Side-chain replacements in a minibinder against a bacterial response regulatory domain

The target is a bacterial response regulatory domain-containing protein: MAAPDRSLRLLVYSDNPRTREAVRLALGKRVHPELPELDYLEVATAPMVIKQLDAGGFDLAILDGEATPAGGMGLAKQIKDEISDPPPIVVLTGRPDDAWLASWSRAEAAVPHPIDPIRLGEAVVPLLRHAAQ

The starting minibinder has 66 residues: MSQKELIEEIVELGEKLLELTDNEEDKKEYIYLLRRVEKNKNDESYYNDFQIFYKYFKRKEKKLLQ

Predicted structure:
Amino acid sequence: MAAPDRSLRLLVYSDNPRTREAVRLALGKRVHPELPELDYLEVATAPMVIKQLDAGGFDLAILDGEATPAGGMGLAKQIKDEISDPPPIVVLTGRPDDAWLASWSRAEAAVPHPIDPIRLGEAVVPLLRHAAQ
Amino acid sequence: MSQKELIEEIVELGEKLLELTDNEEDKKEYIYLLRRVEKNKNDESYYNDFQIFYKYFKRKEKKLLQ
């Protein structure tokens, strides 16, 4: 039996608490048996996202592209441009045409609303495997 | 603000940034975004996209003035 692993820290950003809850419910405590448990930090505002990611210690950030007043795709762009060694970013998209905007933001993955646990897990697991190494 | 007014602000700010910046990679990105604005200016579903571009240009302007 391997030694206990540290939790993987996930930042979840949306102004909508139902969206943050949907992310937590979709991924759960352990998204894959081979990965450590997930420890969520929910954040409701863009300034706090920047503050938290600038402090570091996160293995992944999930940013709601439909958040207001600051959408997650523009925020992802800011993070990739301005933060040293940012975590991988998954953006939650609202429209099919958001694919180019997600690409422009340099997010590692895009998952459309409404949140499908299978699709979100498929996007998140490879990024967390890389972070756990 | 109307989409037409937002586009006018984006174009004005983008052209200002192109004139002021000496960063070639930033210039390429500003040109790309301005072309996206022109391509989609008549599509009302792009209002939120254009707000993202505007905020991005405002951040870049702020950094140049520091």
């Amino acid at each position: 039996m391997a030694a206990p692993d540290r939790s993987l820290r996930l930042l979840v950003y949306s102004d909508n608490p139902r969206t943050r809850e949907a992310v937590r419910l979709a991924l759960g405590k352990r998204v894959h048996p081979e990965l450590p448990e997930l420890d969520y930090l929910e954040v409701a505002t863009a300034p706090m996202v920047i503050k938290q990611l600038d402090a570091g210690g996160f293995d992944l950030a999930i940013l709601d592209g439909e958040a207001t007043p600051a959408g997650g795709m523009g925020l992802a762009k800011q993070i990739k441009d301005e933060i040293s060694d940012p975590p991988p970013i998954v953006v939650l998209t609202g429209r099919p045409d958001d694919a180019w905007l997600a690409s422009w933001s340099r997010a590692e993955a895009a998952v459309p609303h409404p949140i499908d646990p299978i699709r979100l897990g498929e996007a998140v697991v490879p990024l967390l495997r890389h972070a756990a190494q | 603000m109307s989409q037409k007014e937002l586009i006018e602000e984006i174009v004005e700010l983008g052209e200002k940034l192109l004139e002021l910046t000496d960063n070639e990679e930033d210039k390429k990105e500003y040109i790309y975004l301005l072309r996206r604005v022109e391509k989609n200016k008549n599509d009302e579903s792009y209002y939120n996209d254009f707000q993202i571009f505007y905020k991005y240009f405002k951040r870049k302007e702020k950094k140049l003035l520091q």

All structures and binding effects described here are computed predictions, not measurements.

The first step pairs R36F, in the binder's second helix, with Y56Q, in its third, and leaves predicted affinity about unchanged. Binder Arg36 rests against target Trp100, whereas Phe36 also reaches target Asp97 and Leu101. Binder Tyr56 lies against target Lys77 and Trp104, whereas Gln56 only grazes Lys77 and Asp81. The pose shifts, and binder Lys39 gains a salt bridge to target Asp97 while binder Phe53 and Arg59 lose their packing. Gains may offset losses. The starting design remains the reference, the best design so far, on which each variant is built.

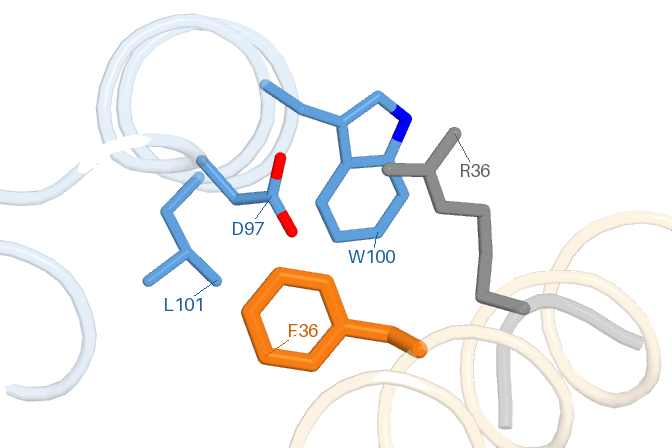
R36F, with the old side chain in gray, the new one in orange and target Asp97, Trp100 and Leu101 in blue. These views use one predicted model apiece and draw its polar contacts as dashes; the description keeps to bonds found in a majority of the models.

R59Q, in the third helix, is a probable impairment to predicted binding. Binder Arg59 lies against target Gln78, near the acidic Glu82. Glutamine is shorter and uncharged, which may suit this region less well, but the variant cannot be placed reliably on the target, so its contacts are unknown.

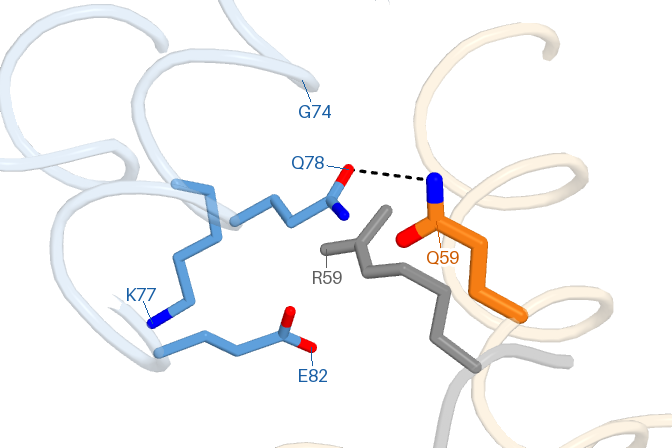
R59Q beside target Gly74, Lys77, Gln78 and Glu82.

Set against the reference, the S45L variant is predicted to bind about the same. Binder Ser45, early in the third helix, makes a backbone hydrogen bond with target Arg95, which Leu45 merely brushes. The larger hydrophobic side chain apparently finds little to cover, and serine stays.

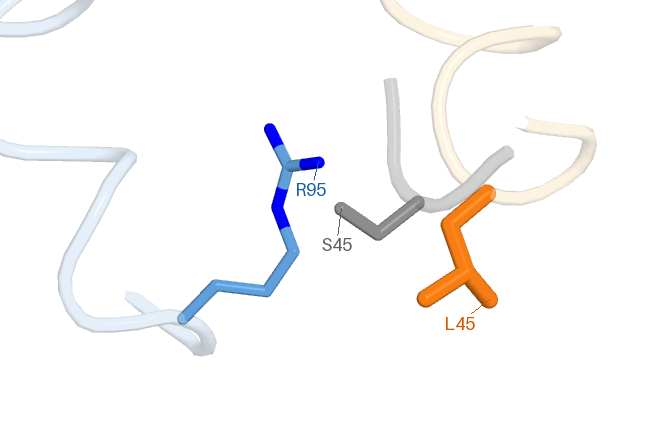
S45L beside target Arg95.

The next step, E29D/Y56R, lowers predicted affinity. In the reference, binder Glu29 on the second helix forms a salt bridge with target Lys77 and a hydrogen bond with Trp104, the same two residues that binder Tyr56 covers. The variant has no dependable modelled arrangement. Aspartate may be too short, and arginine may be repelled by target Lys77, but the two effects cannot be separated.

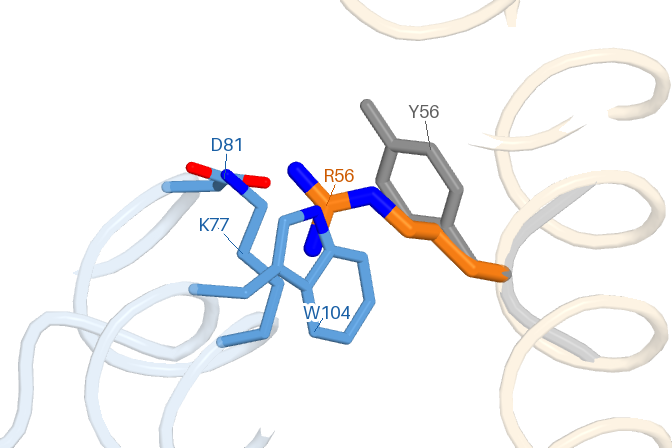
Y56R, with the variant overlaid on the reference pose, near target Lys77, Asp81 and Trp104.

On this target, K60H is computed to be a probable wash. Neither lysine nor histidine at this third-helix position keeps a lasting contact with the target, which plausibly explains the indifference. The replacement is not kept.

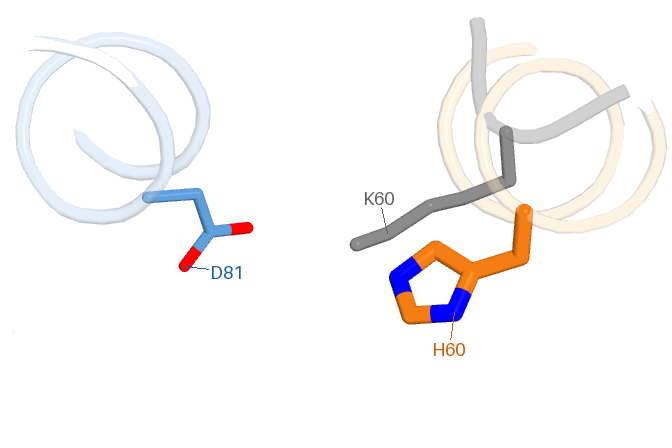
K60H with target Asp81.

Compared with the reference, L33V/K63R is expected to bind about equally well. On the binder's second helix, Val33 meets target Trp104 as Leu33 does, while lysine and arginine at binder position 63 both just skim target Glu82. Binder Tyr32 gains a hydrogen bond to target Trp100, and binder Phe53 reaches target Trp104, without evident benefit. A smaller aliphatic residue seems tolerable at position 33, and the reference stands.

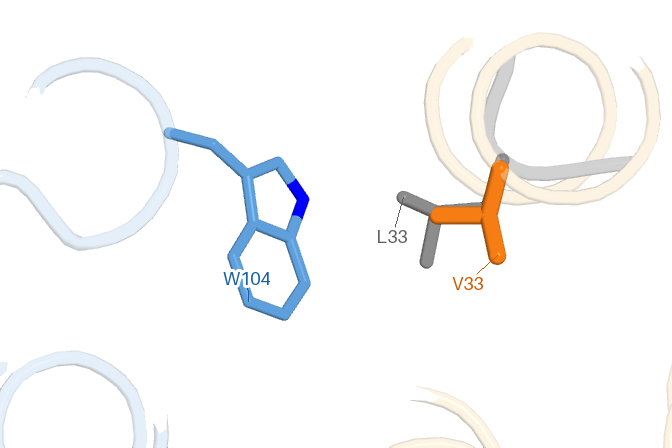
L33V beside target Trp104.

Introducing E29V/I52H reduces predicted affinity. Valine cannot supply the salt bridge and hydrogen bond of binder Glu29, and histidine puts a polar ring where binder Ile52, in the third helix, sits against target Trp104. Either change could be responsible, and the modelled complex is too uncertain to show the new contacts.

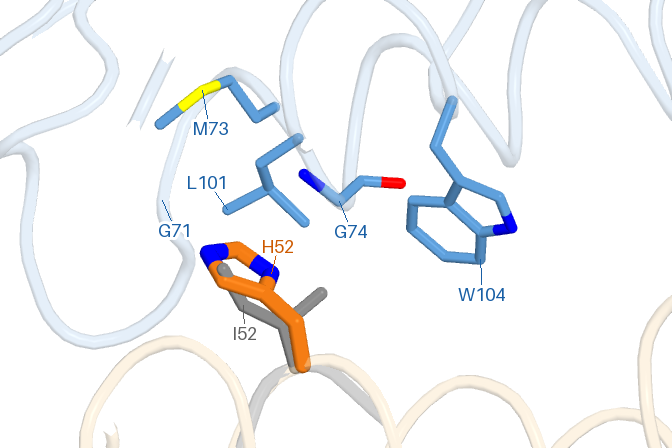
I52H, with the variant overlaid on the reference pose, among target Gly71, Met73, Gly74, Leu101 and Trp104.

N48K, in the third helix, is a probable improvement in predicted binding. Binder Asn48 has no persistent partner, but Lys48 forms salt bridges with target Glu66 and Asp98 and a hydrogen bond to the backbone of Gly65. Its length and positive charge appear to suit this acidic patch well enough to outweigh the like charge of target Arg95 nearby. This variant becomes the reference.

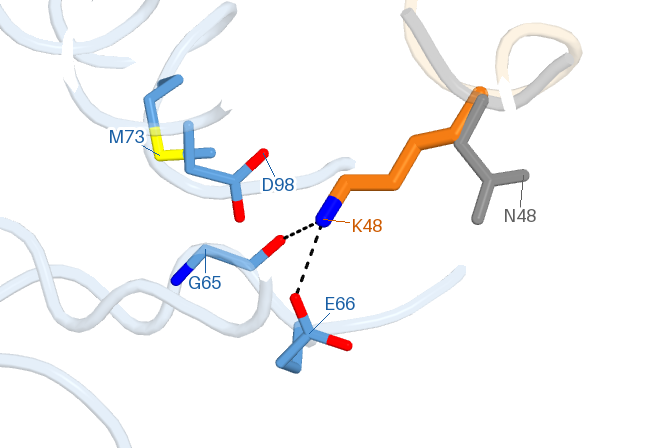
N48K among target Gly65, Glu66, Met73 and Asp98.

Against this new reference, K55T is predicted to bind much the same. Binder Lys55, in the third helix, has only a glancing contact with target Pro69, and threonine loses it. Binder Arg59 gains a salt bridge to target Asp81, while binder Lys48 loses its hydrogen bond to target Gly65. Position 55 seems to contribute little, and lysine stays.

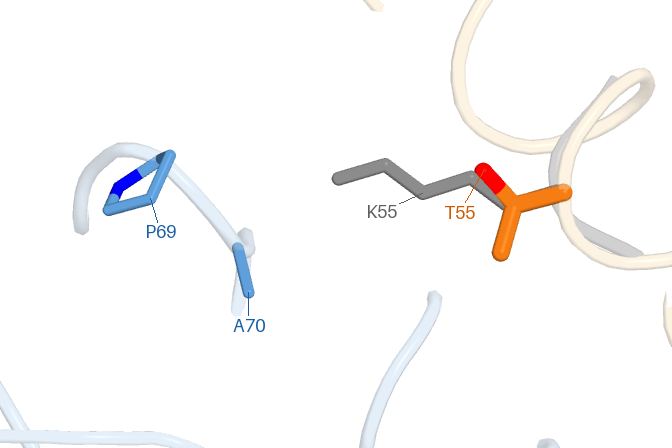
K55T beside target Pro69 and Ala70.

The effect of K48Y is to lower predicted affinity. Binder Tyr48 keeps the hydrogen bond to the backbone of target Gly65 and lies against Gly71, Met73, Arg95 and Leu101, but the salt bridges to Glu66 and Asp98 disappear. Charge pairing thus seems more valuable here than broader packing, and the binder retains Lys48.

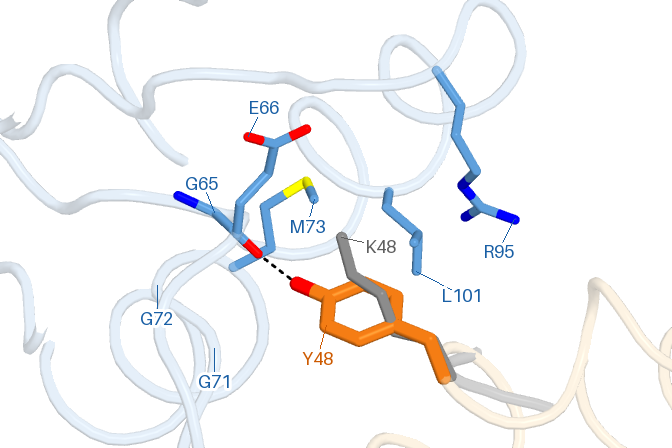
K48Y among target Gly65, Glu66, Gly71, Met73, Arg95 and Leu101.

L33F is computed to be a probable impairment. In the current reference, binder Leu33 contacts both target Trp100 and Trp104, and Phe33 does likewise, so the contacts do not explain the result. Since valine is tolerated in an earlier pair, the rigid ring may simply be too bulky.

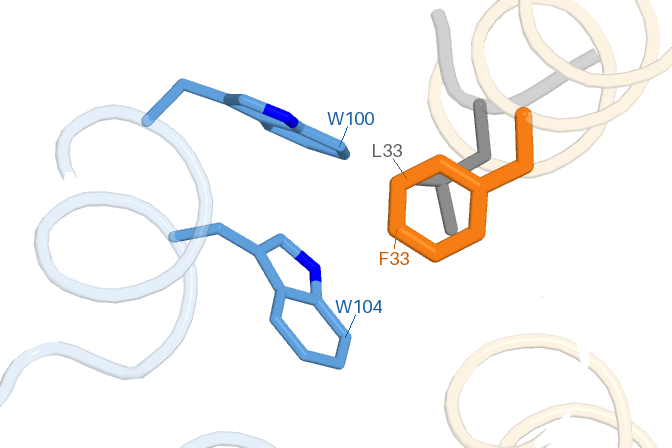
L33F beside target Trp100 and Trp104.

Relative to the reference, the Y56A variant is predicted to bind more weakly. Binder Ala56 still touches target Trp104 but no longer reaches Lys77, and binder Lys48 loses its salt bridge to target Asp98. The tyrosine ring probably provides useful cover for the hydrocarbon stem of target Lys77. Its loss in the first step may have been masked by R36F and the shifted pose.

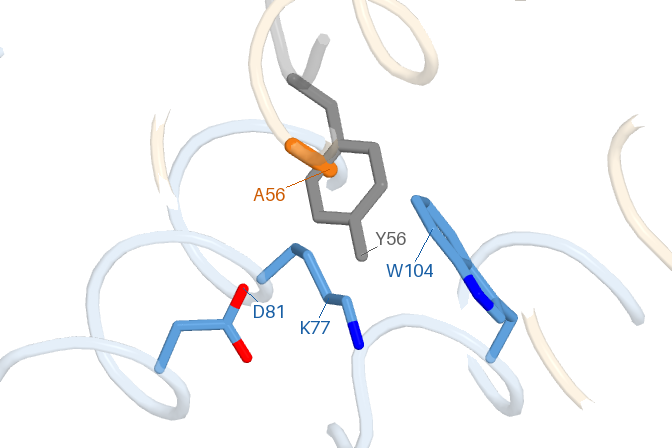
Y56A near target Lys77, Asp81 and Trp104.

The double replacement D49W/I52L, in the third helix, decreases predicted affinity. Binder Asp49 forms a salt bridge with target Arg95, whereas Trp49 spreads over target Asp97, Trp100 and Leu101 and hydrogen bonds to Asp98. Binder Ile52 meets target Gly74, Leu101 and Trp104, of which leucine keeps only Leu101. Binder Lys48 also loses its bridge to target Asp98. The added surface apparently fails to repay these losses, though neither replacement can be blamed alone.

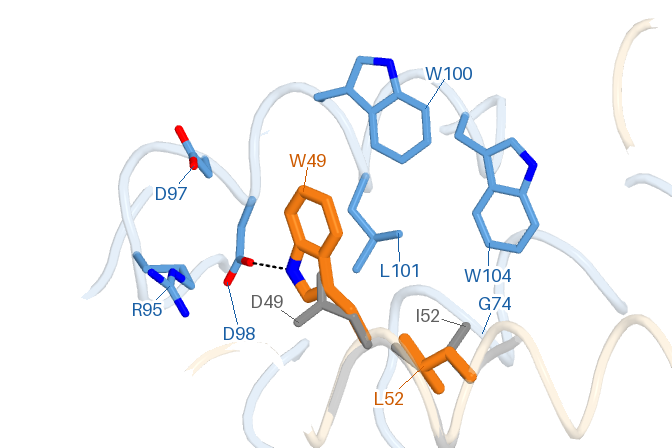
D49W/I52L among target Gly74, Arg95, Asp97, Asp98, Trp100, Leu101 and Trp104.

Y32E, in the second helix, is a probable improvement, and the predicted gain is large. Binder Tyr32 leans on target Trp100, whereas Glu32 hardly reaches it, and binder Phe53 gains contact with target Leu101. These contacts do not readily explain so large an effect. Removing the ring may let neighboring side chains settle better around target Trp100. The reference now carries Y32E/N48K.

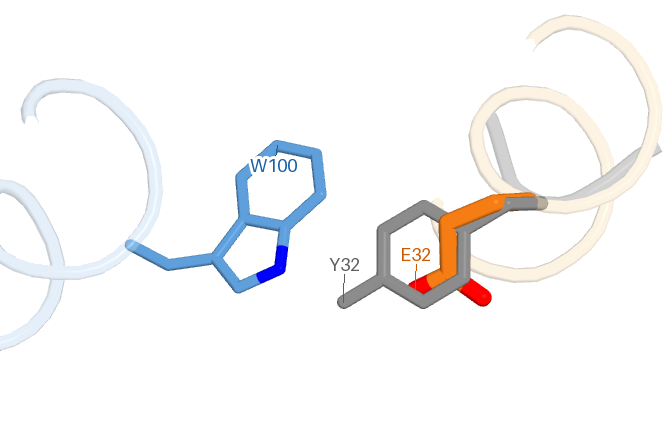
Y32E beside target Trp100.

Next to that reference, D49L/I52V is predicted to bind far more weakly. Leucine at binder position 49 trades the salt bridge with target Arg95 for contact with Leu101, and removes a like charge near Asp98. Binder Val52 keeps target Trp104 but loses Gly74, and binder Phe53 parts from target Leu101. A hydrophobic residue among charges and a shortened central side chain could each be costly, but their shares are unresolved.

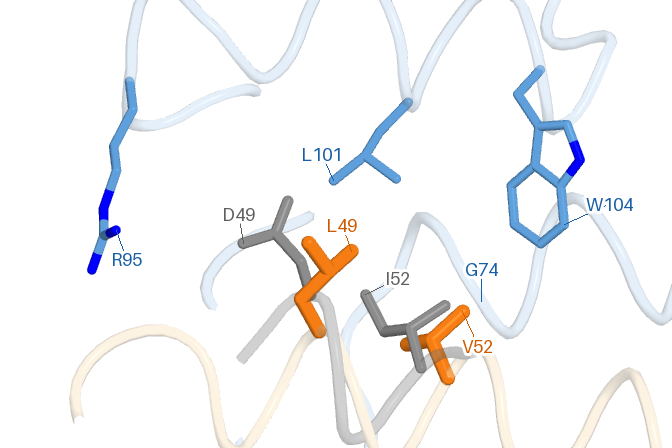
D49L/I52V among target Gly74, Arg95, Leu101 and Trp104.

Making E32D/Y46F keeps predicted affinity about where it is. Binder Asp32 loses the faint contact with target Trp100, and Phe46, in the third helix, lacks the hydroxyl with which binder Tyr46 can hydrogen bond to target Asp97. Neither contact seems essential, which fits the idea that Y32E helps by removing bulk or adding negative charge. The reference is unchanged.

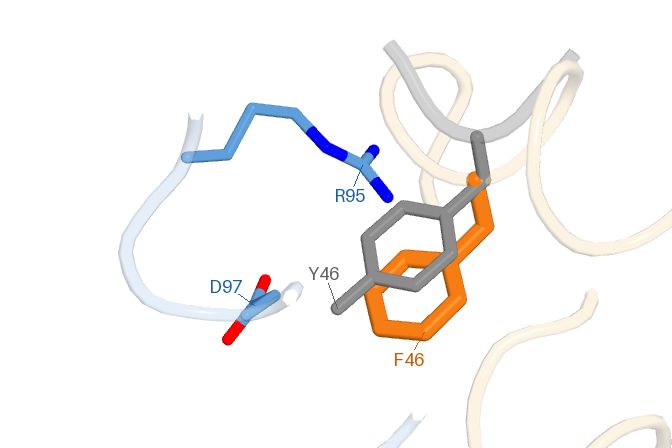
Y46F beside target Arg95 and Asp97.

R36A is a probable impairment, and the predicted loss is large. Binder Arg36 lies along target Trp100, which alanine scarcely reaches. Binder Leu33 also loses target Trp100, and binder Phe53 loses target Leu101. A large side chain here probably supports the surrounding packing, consistent with the tolerance of phenylalanine in the first step.

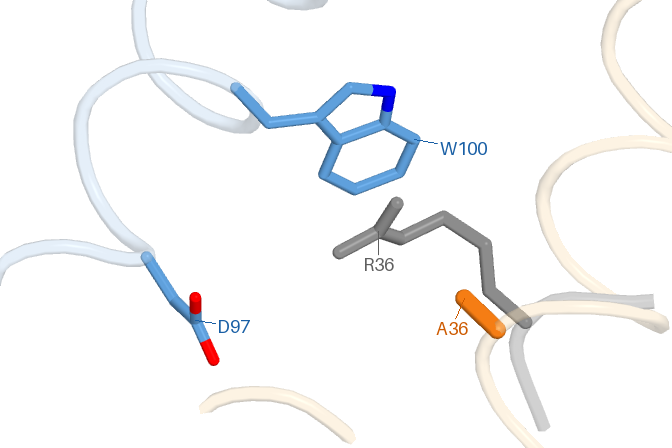
R36A beside target Asp97 and Trp100.

Compared with the reference, the L33I/D49R variant is predicted to bind more tightly. Binder Asp49 pairs with target Arg95 but sits near the like charge of Asp98. Arg49 instead forms salt bridges with target Glu66 and Asp98 and lies against Arg95 and Leu101, while binder Asp43 takes over the bridge to target Arg95. Binder Ile33 keeps target Trp104 but gives up Trp100, and binder Tyr46 loses its hydrogen bond. Better charge matching is a plausible cause, although neither replacement is tested alone. Both are carried forward.

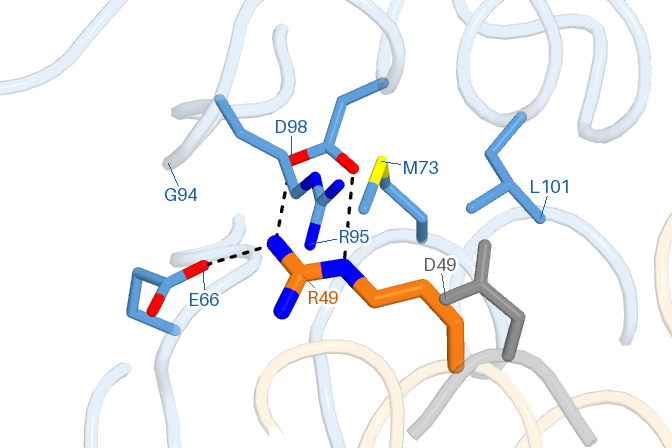
D49R among target Glu66, Met73, Gly94, Arg95, Asp98 and Leu101.

The best design overall carries Y32E/L33I/N48K/D49R, has a confidently modelled interface and is predicted to bind far better than the start: MSQKELIEEIVELGEKLLELTDNEEDKKEYIEILRRVEKNKNDESYYKRFQIFYKYFKRKEKKLLQ

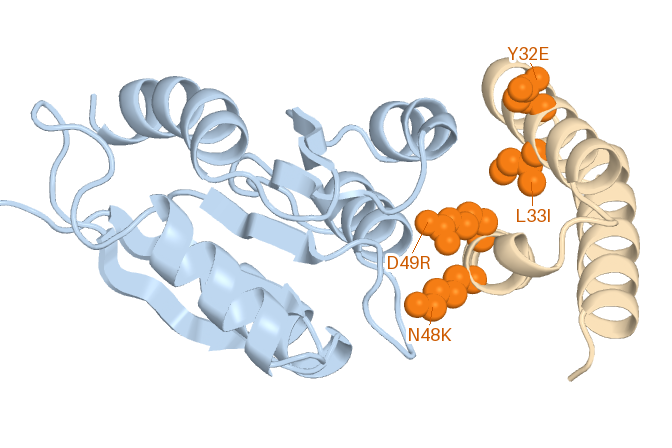
The whole final complex, with the target in pale blue, the binder in pale orange and side chains that differ from the start as orange spheres.

The predictions favor a binder that fits closely around target Trp100, Leu101 and Trp104. On the binder, this means a modest aliphatic residue at 33, a large side chain such as arginine at 36, isoleucine at 52 and aromatic rings at 53 and 56. The evidence for Ile52 comes only from paired replacements, and that for Phe53 only from contacts. Beside this core, the predictions favor long, positively charged side chains at binder positions 48 and 49, facing target Glu66 and Asp98, and an acidic residue over tyrosine at 32. They also support keeping binder Glu29 opposite target Lys77, and binder Arg59 near target Gln78 and Glu82.

Binder positions 45, 46, 55, 60 and 63 appear tolerant of the replacements tried. The predictions disfavor alanine at 36 or 56, phenylalanine at 33, tyrosine at 48, glutamine at 59, and a hydrophobic residue at 49 combined with a change to Ile52. At the target's acidic patch, they consistently prefer complementary charge to added hydrophobic surface.